# Side-chain variants of a minibinder against ClpX

The target is the ATP-dependent Clp protease ATP-binding subunit ClpX from Pseudomonadota.

Target sequence, possibly a single domain: MDLEFRDEALDAIAKKAMARKTGARGLRSIVEAALLDTMYDLPSMEDVEKVVIDESVIDGQSKPLLIYGKPEAQQASGE

Starting minibinder sequence: SNPPPVRIFKAIERRFGIKSAQDWVVMFPEAEKHPAEAVRIFRELAEEFKNYPDEAQLLKDMAGDYAALLQ

A model of the two together, with the target as the first chain:
């Protein structure tokens, strides 16, 4: 199972850290908050192939996207 | 667009060998265990981003947090 930050999520994390002026501890807090729900459940997730953290997760609007390892076709970039 | 914050994180990922979001979480406690190395890395990155003042300041602030652990 892979955990991934989308580029937009990384951008949002950096912007929050720069606005708060809290250095490494602030950045750590923001990253850990984004992963809290998913990391709590990680030991029991057998079918999840990938977890994707998007900008909306950093903003508190959504939960991470879970991608399961089912044989269903991958969502390629071109939908 | 291609904002500078994305580049700063890619540079950090490169220097710390981060390959996943979970590696980001692990990186913070590891840097606290080896603060002199963390200071060196973040100061070097701040110089790399010297033309992006906000990004360079974040990196300097991060280096300062670890420098405080060295006493």
């Amino acid at each position: 199972m892979d955990l991934e930050f989308r580029d937009e999520a990384l951008d949002a994390i950096a912007k929050k850290a720069m606005a708060r002026k809290t250095g490494a501890r602030g950045l750590r807090s923001i990253v850990e908050a984004a992963l809290l729900d998913t990391m709590y459940d990680l030991p029991s997730m057998e079918d999840v192939e990938k977890v994707v953290i998007d900008e909306s997760v950093i903003d508190g609007q959504s939960k991470p996207l879970l991608i399961y390892g089912k044989p269903e076709a991958q969502q390629a970039s071109g939908e | 667009s291609n904002p500078p914050p994305v580049r700063i994180f890619k540079a950090i990922e490169r220097r710390f060998g981060i390959k996943s979001a979970q590696d980001w979480v692990v990186m913070f406690p590891e840097a606290e265990k080896h603060p002199a190395e963390a200071v060196r890395i973040f100061r070097e990155l701040a110089e790399e981003f010297k033309n992006y003042p906000d990004e360079a300041q974040l990196l300097k602030d991060m280096a300062g947090d670890y420098a405080a652990l060295l006493q």

All structures and changes in binding described here are computational predictions, not measurements.

1. The first candidate swaps binder Gln22 to Glu, and computed binding stays about level. In helix 2, Gln22 rests against target Leu3. Glutamate, similar in shape but charged, keeps that contact and also reaches target Met39, with no evident benefit. The starting design remains the incumbent.

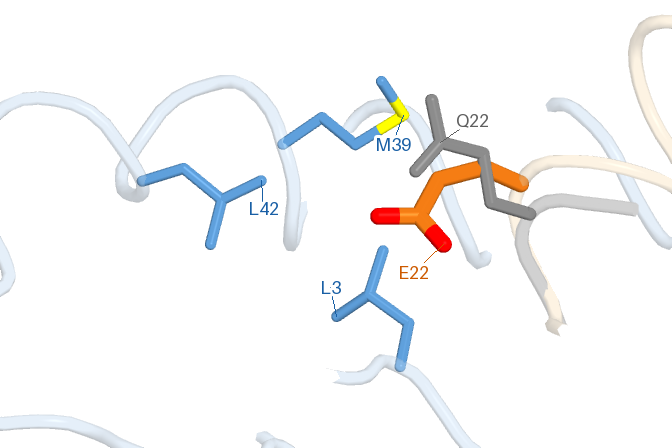
Binder Gln22 to Glu, with the old side chain in gray, the new one in orange, and target Leu3, Met39 and Leu42 in blue. Throughout, dashed lines are the polar contacts of just the one model drawn; the text follows the consensus of the predictions, so the two can differ.

2. Swapping binder Val25 to Trp, also in helix 2, leaves computed binding essentially unchanged. Valine only grazes target Glu32 and Leu35, whereas the large indole ring lies against both. Filling this space is evidently not enough in itself, and the swap is dropped.

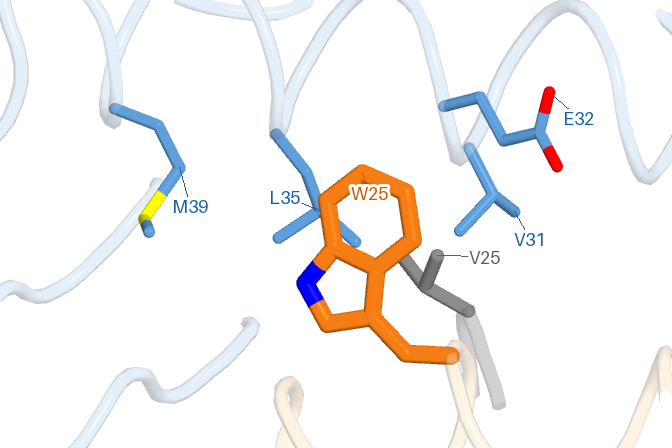
Binder Val25 to Trp, beside target Val31, Glu32, Leu35 and Met39.

3. With the swap of binder Ile8 to Met, computed binding goes up sharply. Isoleucine at this helix 1 position has no stable contact with the target. Methionine just brushes target Ala14, while binder Pro5 leaves target Asp11. A flexible, unbranched side chain may fit more easily here, but these small contact changes do not explain so large a gain. This candidate becomes the incumbent.

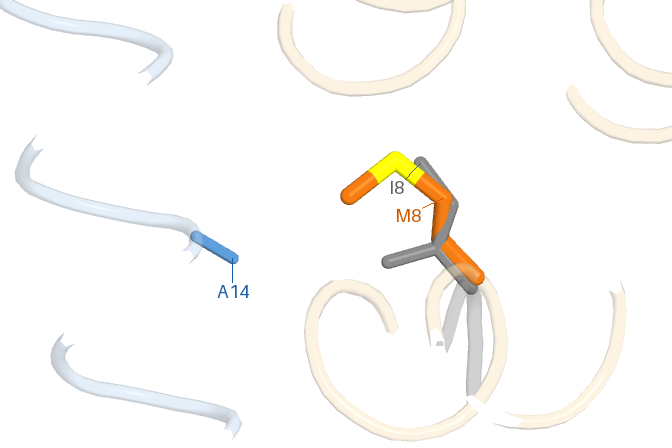
Binder Ile8 to Met, near target Ala14.

4. The next candidate changes binder Ala21 to Leu, and computed binding goes down steeply. The helix 2 alanine nestles against a target strand at Leu3, Glu4 and Phe5, forming a backbone-to-backbone hydrogen bond with Leu3. Leucine touches target Leu3 and Leu35 but loses the hydrogen bond and the other strand contacts, and binder Gln22 also parts from Leu3. The extra bulk probably holds the backbones apart. Ala21 stays.

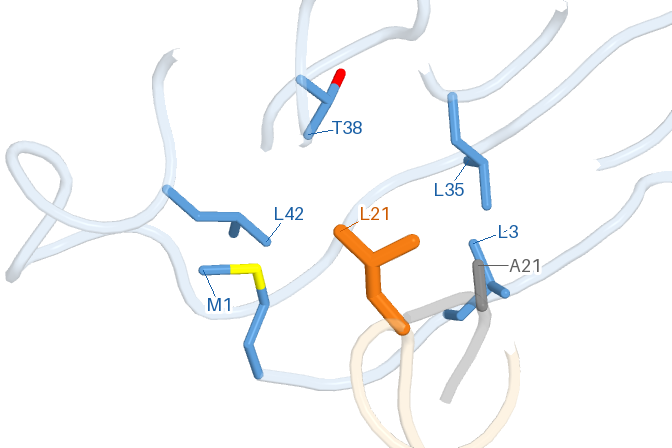
Binder Ala21 to Leu, with the old binder laid onto the new pose, among target Met1, Leu3, Leu35, Thr38 and Leu42.

5. Two binder swaps, Val6 to Lys and Tyr66 to Leu, together send computed binding far down. In helix 1, Val6 lies against target Asp7 and Asp11. Lysine instead touches target Leu10 and forms a salt bridge with Asp7, while binder Lys10 loses its own bridge to that residue. In helix 4, Leu66 fails to keep the tyrosine's contact with target Ala24. The backbone hydrogen bond of binder Ala21 disappears too. The loss cannot be assigned to either swap alone, and neither is kept.

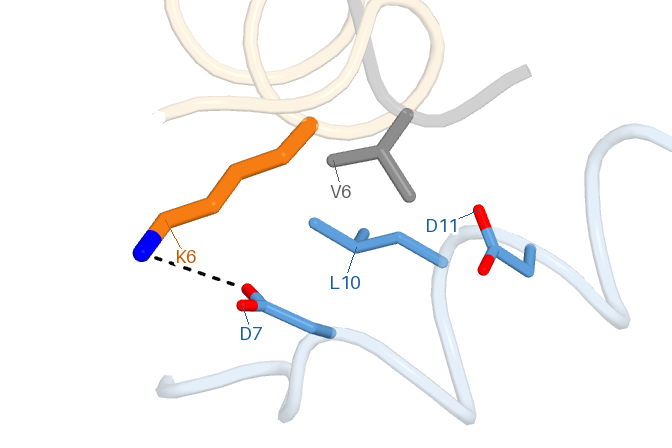
Binder Val6 to Lys, with target Asp7, Leu10 and Asp11.

6. Changing binder Met62 to His brings computed binding down markedly. From helix 4, methionine spans target Gly23, Ala24 and Leu27. Histidine retains only Leu27, and binder Tyr66 slips away from target Ala24. A rigid, polar ring seems less able than a pliable, nonpolar chain to follow this surface. The incumbent stands.

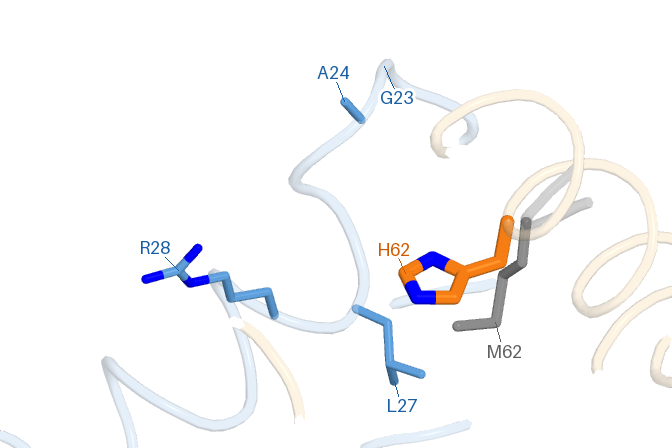
Binder Met62 to His, alongside target Gly23, Ala24, Leu27 and Arg28.

7. When the swap is binder Phe28 to Tyr, computed binding goes down. The helix 2 phenylalanine sits against target Leu27 and Arg28. Tyrosine stays on Arg28 and hydrogen bonds to its backbone but gives up Leu27, while binder Ala21 loses touch with target Glu4. The new bond apparently does not repay the lost packing and the cost of taking a hydroxyl out of water, so Phe28 is retained.

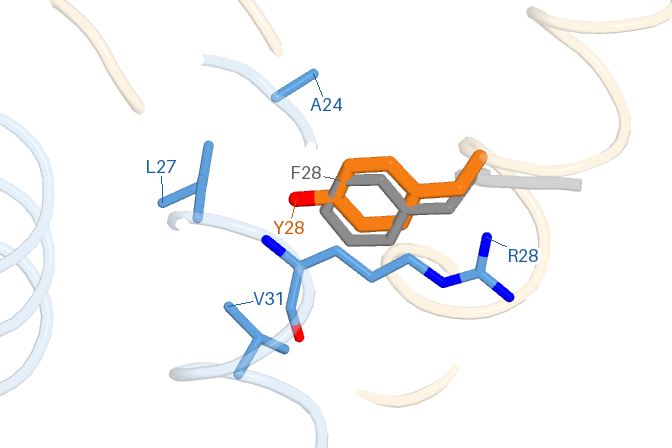
Binder Phe28 to Tyr, with target Ala24, Leu27, Arg28 and Val31.

8. This candidate pairs binder Lys10 to Tyr with Phe28 to Tyr, and computed binding falls a long way. The model cannot place the binder with confidence, so the new contacts are unknown. Tyrosine at position 10 cannot replace the lysine's salt bridge to target Asp7, which may be why the pair fares worse than Phe28 to Tyr alone. Both swaps are discarded.

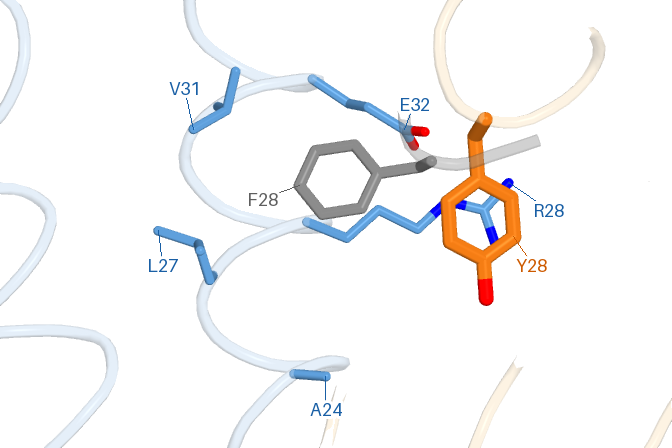
Binder Phe28 to Tyr, shown with target Ala24, Leu27, Arg28, Val31 and Glu32.

9. Binder Pro29 to Glu, combined with Tyr66 to Gln, lowers computed binding. Position 29 in helix 2 only skims target Arg28 with either residue, so the added charge finds no salt bridge. Gln66 lacks the tyrosine's contact with target Ala24, and binder Met62 loses target Gly23. Looser packing along helix 4 is a plausible cause, although neither swap is tested alone. The incumbent is unchanged.

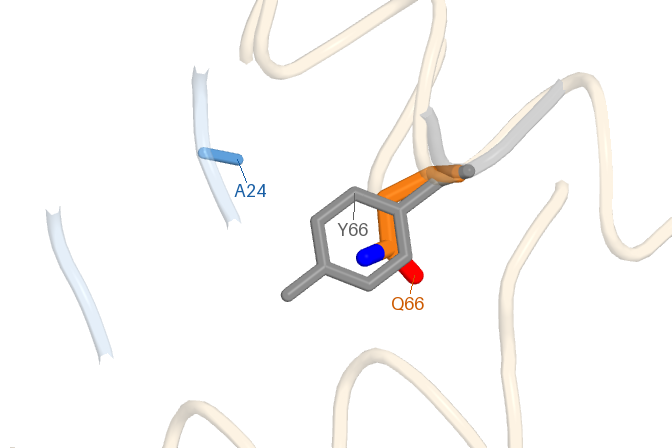
Binder Tyr66 to Gln, near target Ala24.

10. After the swap of binder Phe28 to Gln, computed binding goes down sharply. Like tyrosine, glutamine keeps contact with target Arg28 and loses Leu27, but it also gives up the aromatic ring. Its larger penalty suggests that this site prefers a broad, nonpolar face, which tyrosine partly preserves. Phenylalanine again stays.

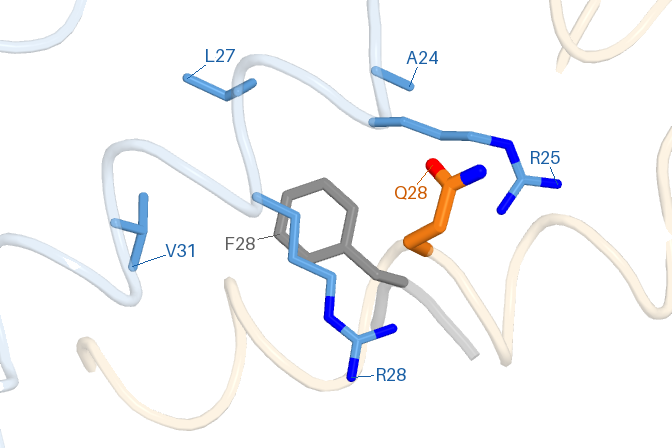
Binder Phe28 to Gln, among target Ala24, Arg25, Leu27, Arg28 and Val31.

11. The candidate carrying binder Pro5 to Val shows a drop in computed binding. In the incumbent, this helix 1 proline leans on target Met18. Valine meets target Asp11 and Ala14 instead, and neighbouring binder Val6 loses Asp11. Proline's constrained backbone may help to position the start of the helix, and it is kept.

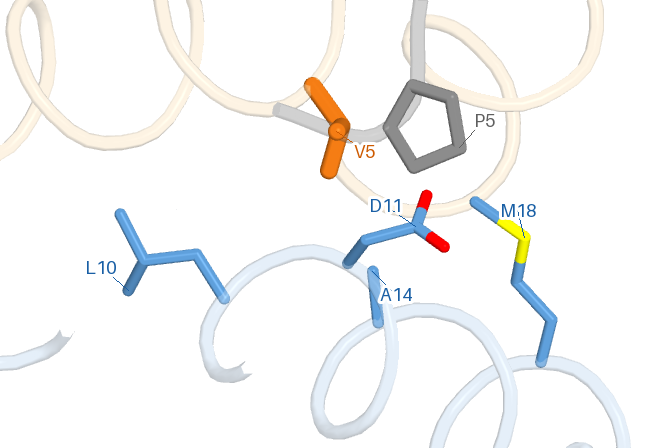
Binder Pro5 to Val, with target Leu10, Asp11, Ala14 and Met18.

12. Binder Val25 to Leu and Asp65 to His are made together, and computed binding goes up. Val25 touches target Met39 in the incumbent, whereas leucine extends along a target helix over Glu32, Leu35 and Leu36. In helix 4, His65 stays against target Ala24 but forfeits the aspartate's hydrogen bonds to the backbone of target Ala24 and Arg25. Elsewhere, binder Phe9 gains target Val31, binder Lys10 gains target Leu10, and binder Ser20 hydrogen bonds to target Asp2. Binder Phe28, Met62 and Tyr66 lose target Leu27, Gly23 and Ala24, respectively, so those particular contacts are not indispensable. Leucine may fit where tryptophan brought no benefit, but the credit belongs to the pair. Both enter the new incumbent.

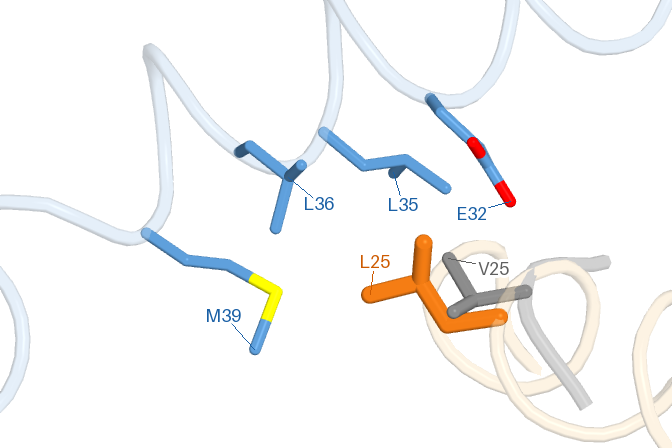
Binder Val25 to Leu, beside target Glu32, Leu35, Leu36 and Met39.

13. Combining binder Ala21 to Val with Glu32 to Gln drives computed binding far down. Like leucine before it, Val21 touches target Leu3 and Leu35 while losing Glu4, Phe5 and the backbone hydrogen bond to Leu3. Binder Ser20 and Gln22 also lose their hydrogen bonds to that strand. Further along helix 2, neutral Gln32 gives up the salt bridge to target Arg28 and hardly reaches it. The pattern again suggests crowding at position 21, though the lost charge pair may contribute. Neither swap is carried forward.

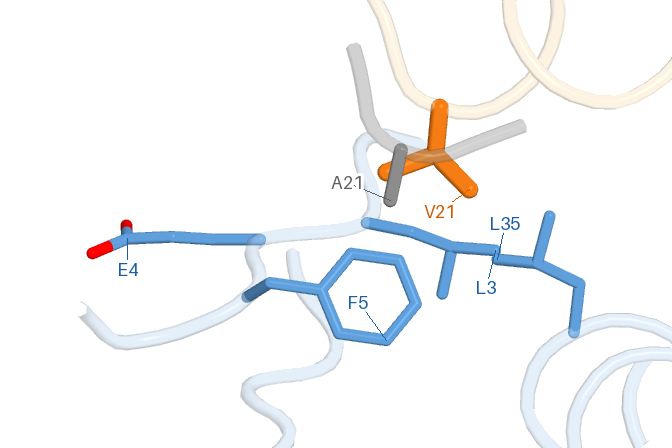
Binder Ala21 to Val, with target Leu3, Glu4, Phe5 and Leu35.

14. For binder Asp61 to Ala, computed binding holds about steady. The helix 4 aspartate rests against target Gly23 in a loop, while the shorter alanine makes only glancing contact with target Gly23 and Ala24. The carboxylate appears to contribute little on balance. The incumbent keeps Asp61.

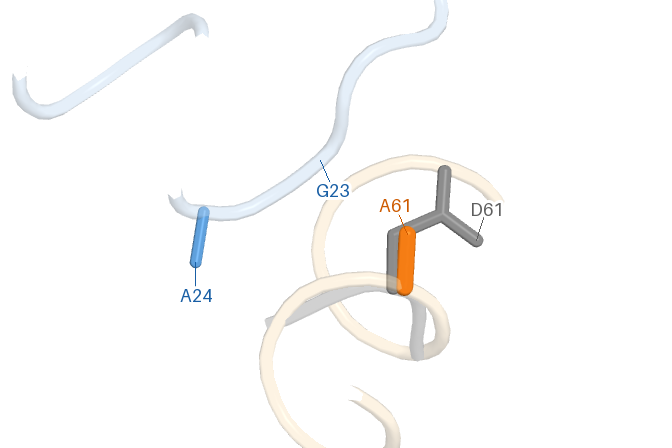
Binder Asp61 to Ala, near target Gly23 and Ala24.

15. Swapping binder Phe9 to Met raises computed binding. From helix 1, phenylalanine occupies a hydrophobic patch formed by target Leu10, Ile13, Ala14, Leu27 and Val31, and methionine keeps all but Val31. Binder Phe28 regains target Leu27 while leaving target Glu32, binder Pro5 gains target Lys15, and binder Leu25 loses target Leu36. A flexible chain may fill the patch while letting its neighbours settle more comfortably. This candidate takes over as the incumbent.

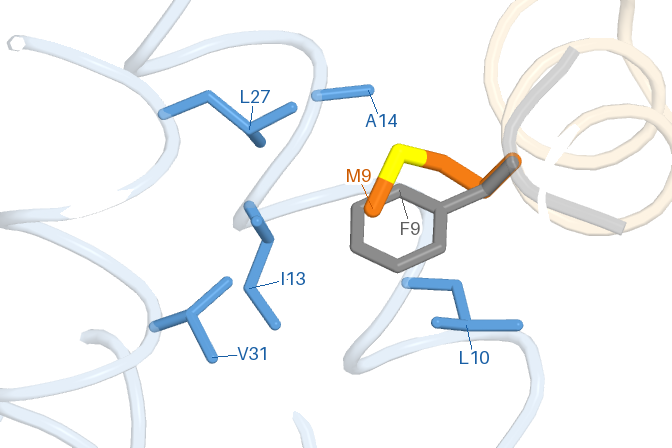
Binder Phe9 to Met, among target Leu10, Ile13, Ala14, Leu27 and Val31.

16. With binder Glu13 to Arg and Asp54 to Leu, computed binding scarcely moves. Before and after, position 13 in helix 1 only brushes target Leu10, and position 54 in helix 4 does the same with target Met18. Both are probably too peripheral for their charge to matter much, and neither swap is adopted.

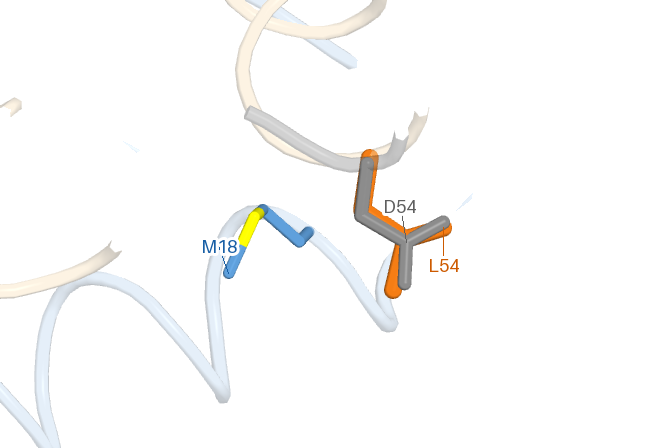
Binder Asp54 to Leu, near target Met18.

The best design overall is candidate 15, which carries Ile8 to Met, Phe9 to Met, Val25 to Leu and Asp65 to His. Its computed binding is far above that of the starting design, and its interface is predicted with confidence.

Final sequence: SNPPPVRMMKAIERRFGIKSAQDWLVMFPEAEKHPAEAVRIFRELAEEFKNYPDEAQLLKDMAGHYAALLQ

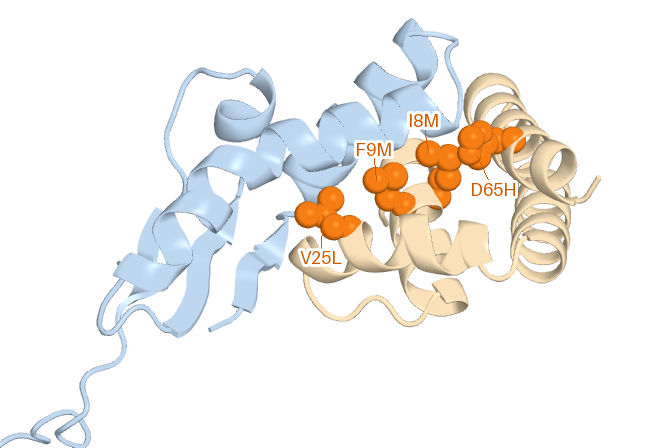
The whole final complex, with the target in pale blue, the binder in pale orange, and side chains that differ from the start as orange spheres.

Against this target, the predictions favor a nonpolar centre built around target Leu27. Flexible methionines at binder positions 9 and 62 and phenylalanine at 28 all meet that residue, while binder Met8 lies against target Ala14 and binder Pro5 against target Lys15 and Met18. They also favor a small side chain, alanine, at binder position 21, where the backbone hydrogen bonds to target Leu3. Binder Leu25 and His65 are favored as a pair. The best design retains salt bridges from binder Lys10 to target Asp7 and from binder Glu32 to target Arg28, along with binder Val6 and Tyr66, although the evidence for these comes only from paired swaps.

The changes to avoid in the binder are added bulk at 21, polar groups at 28 or 62, and valine in place of Pro5. The swaps tried at 13, 22, 54 and 61 make little predicted difference, and a new contact or hydrogen bond does not by itself raise computed binding.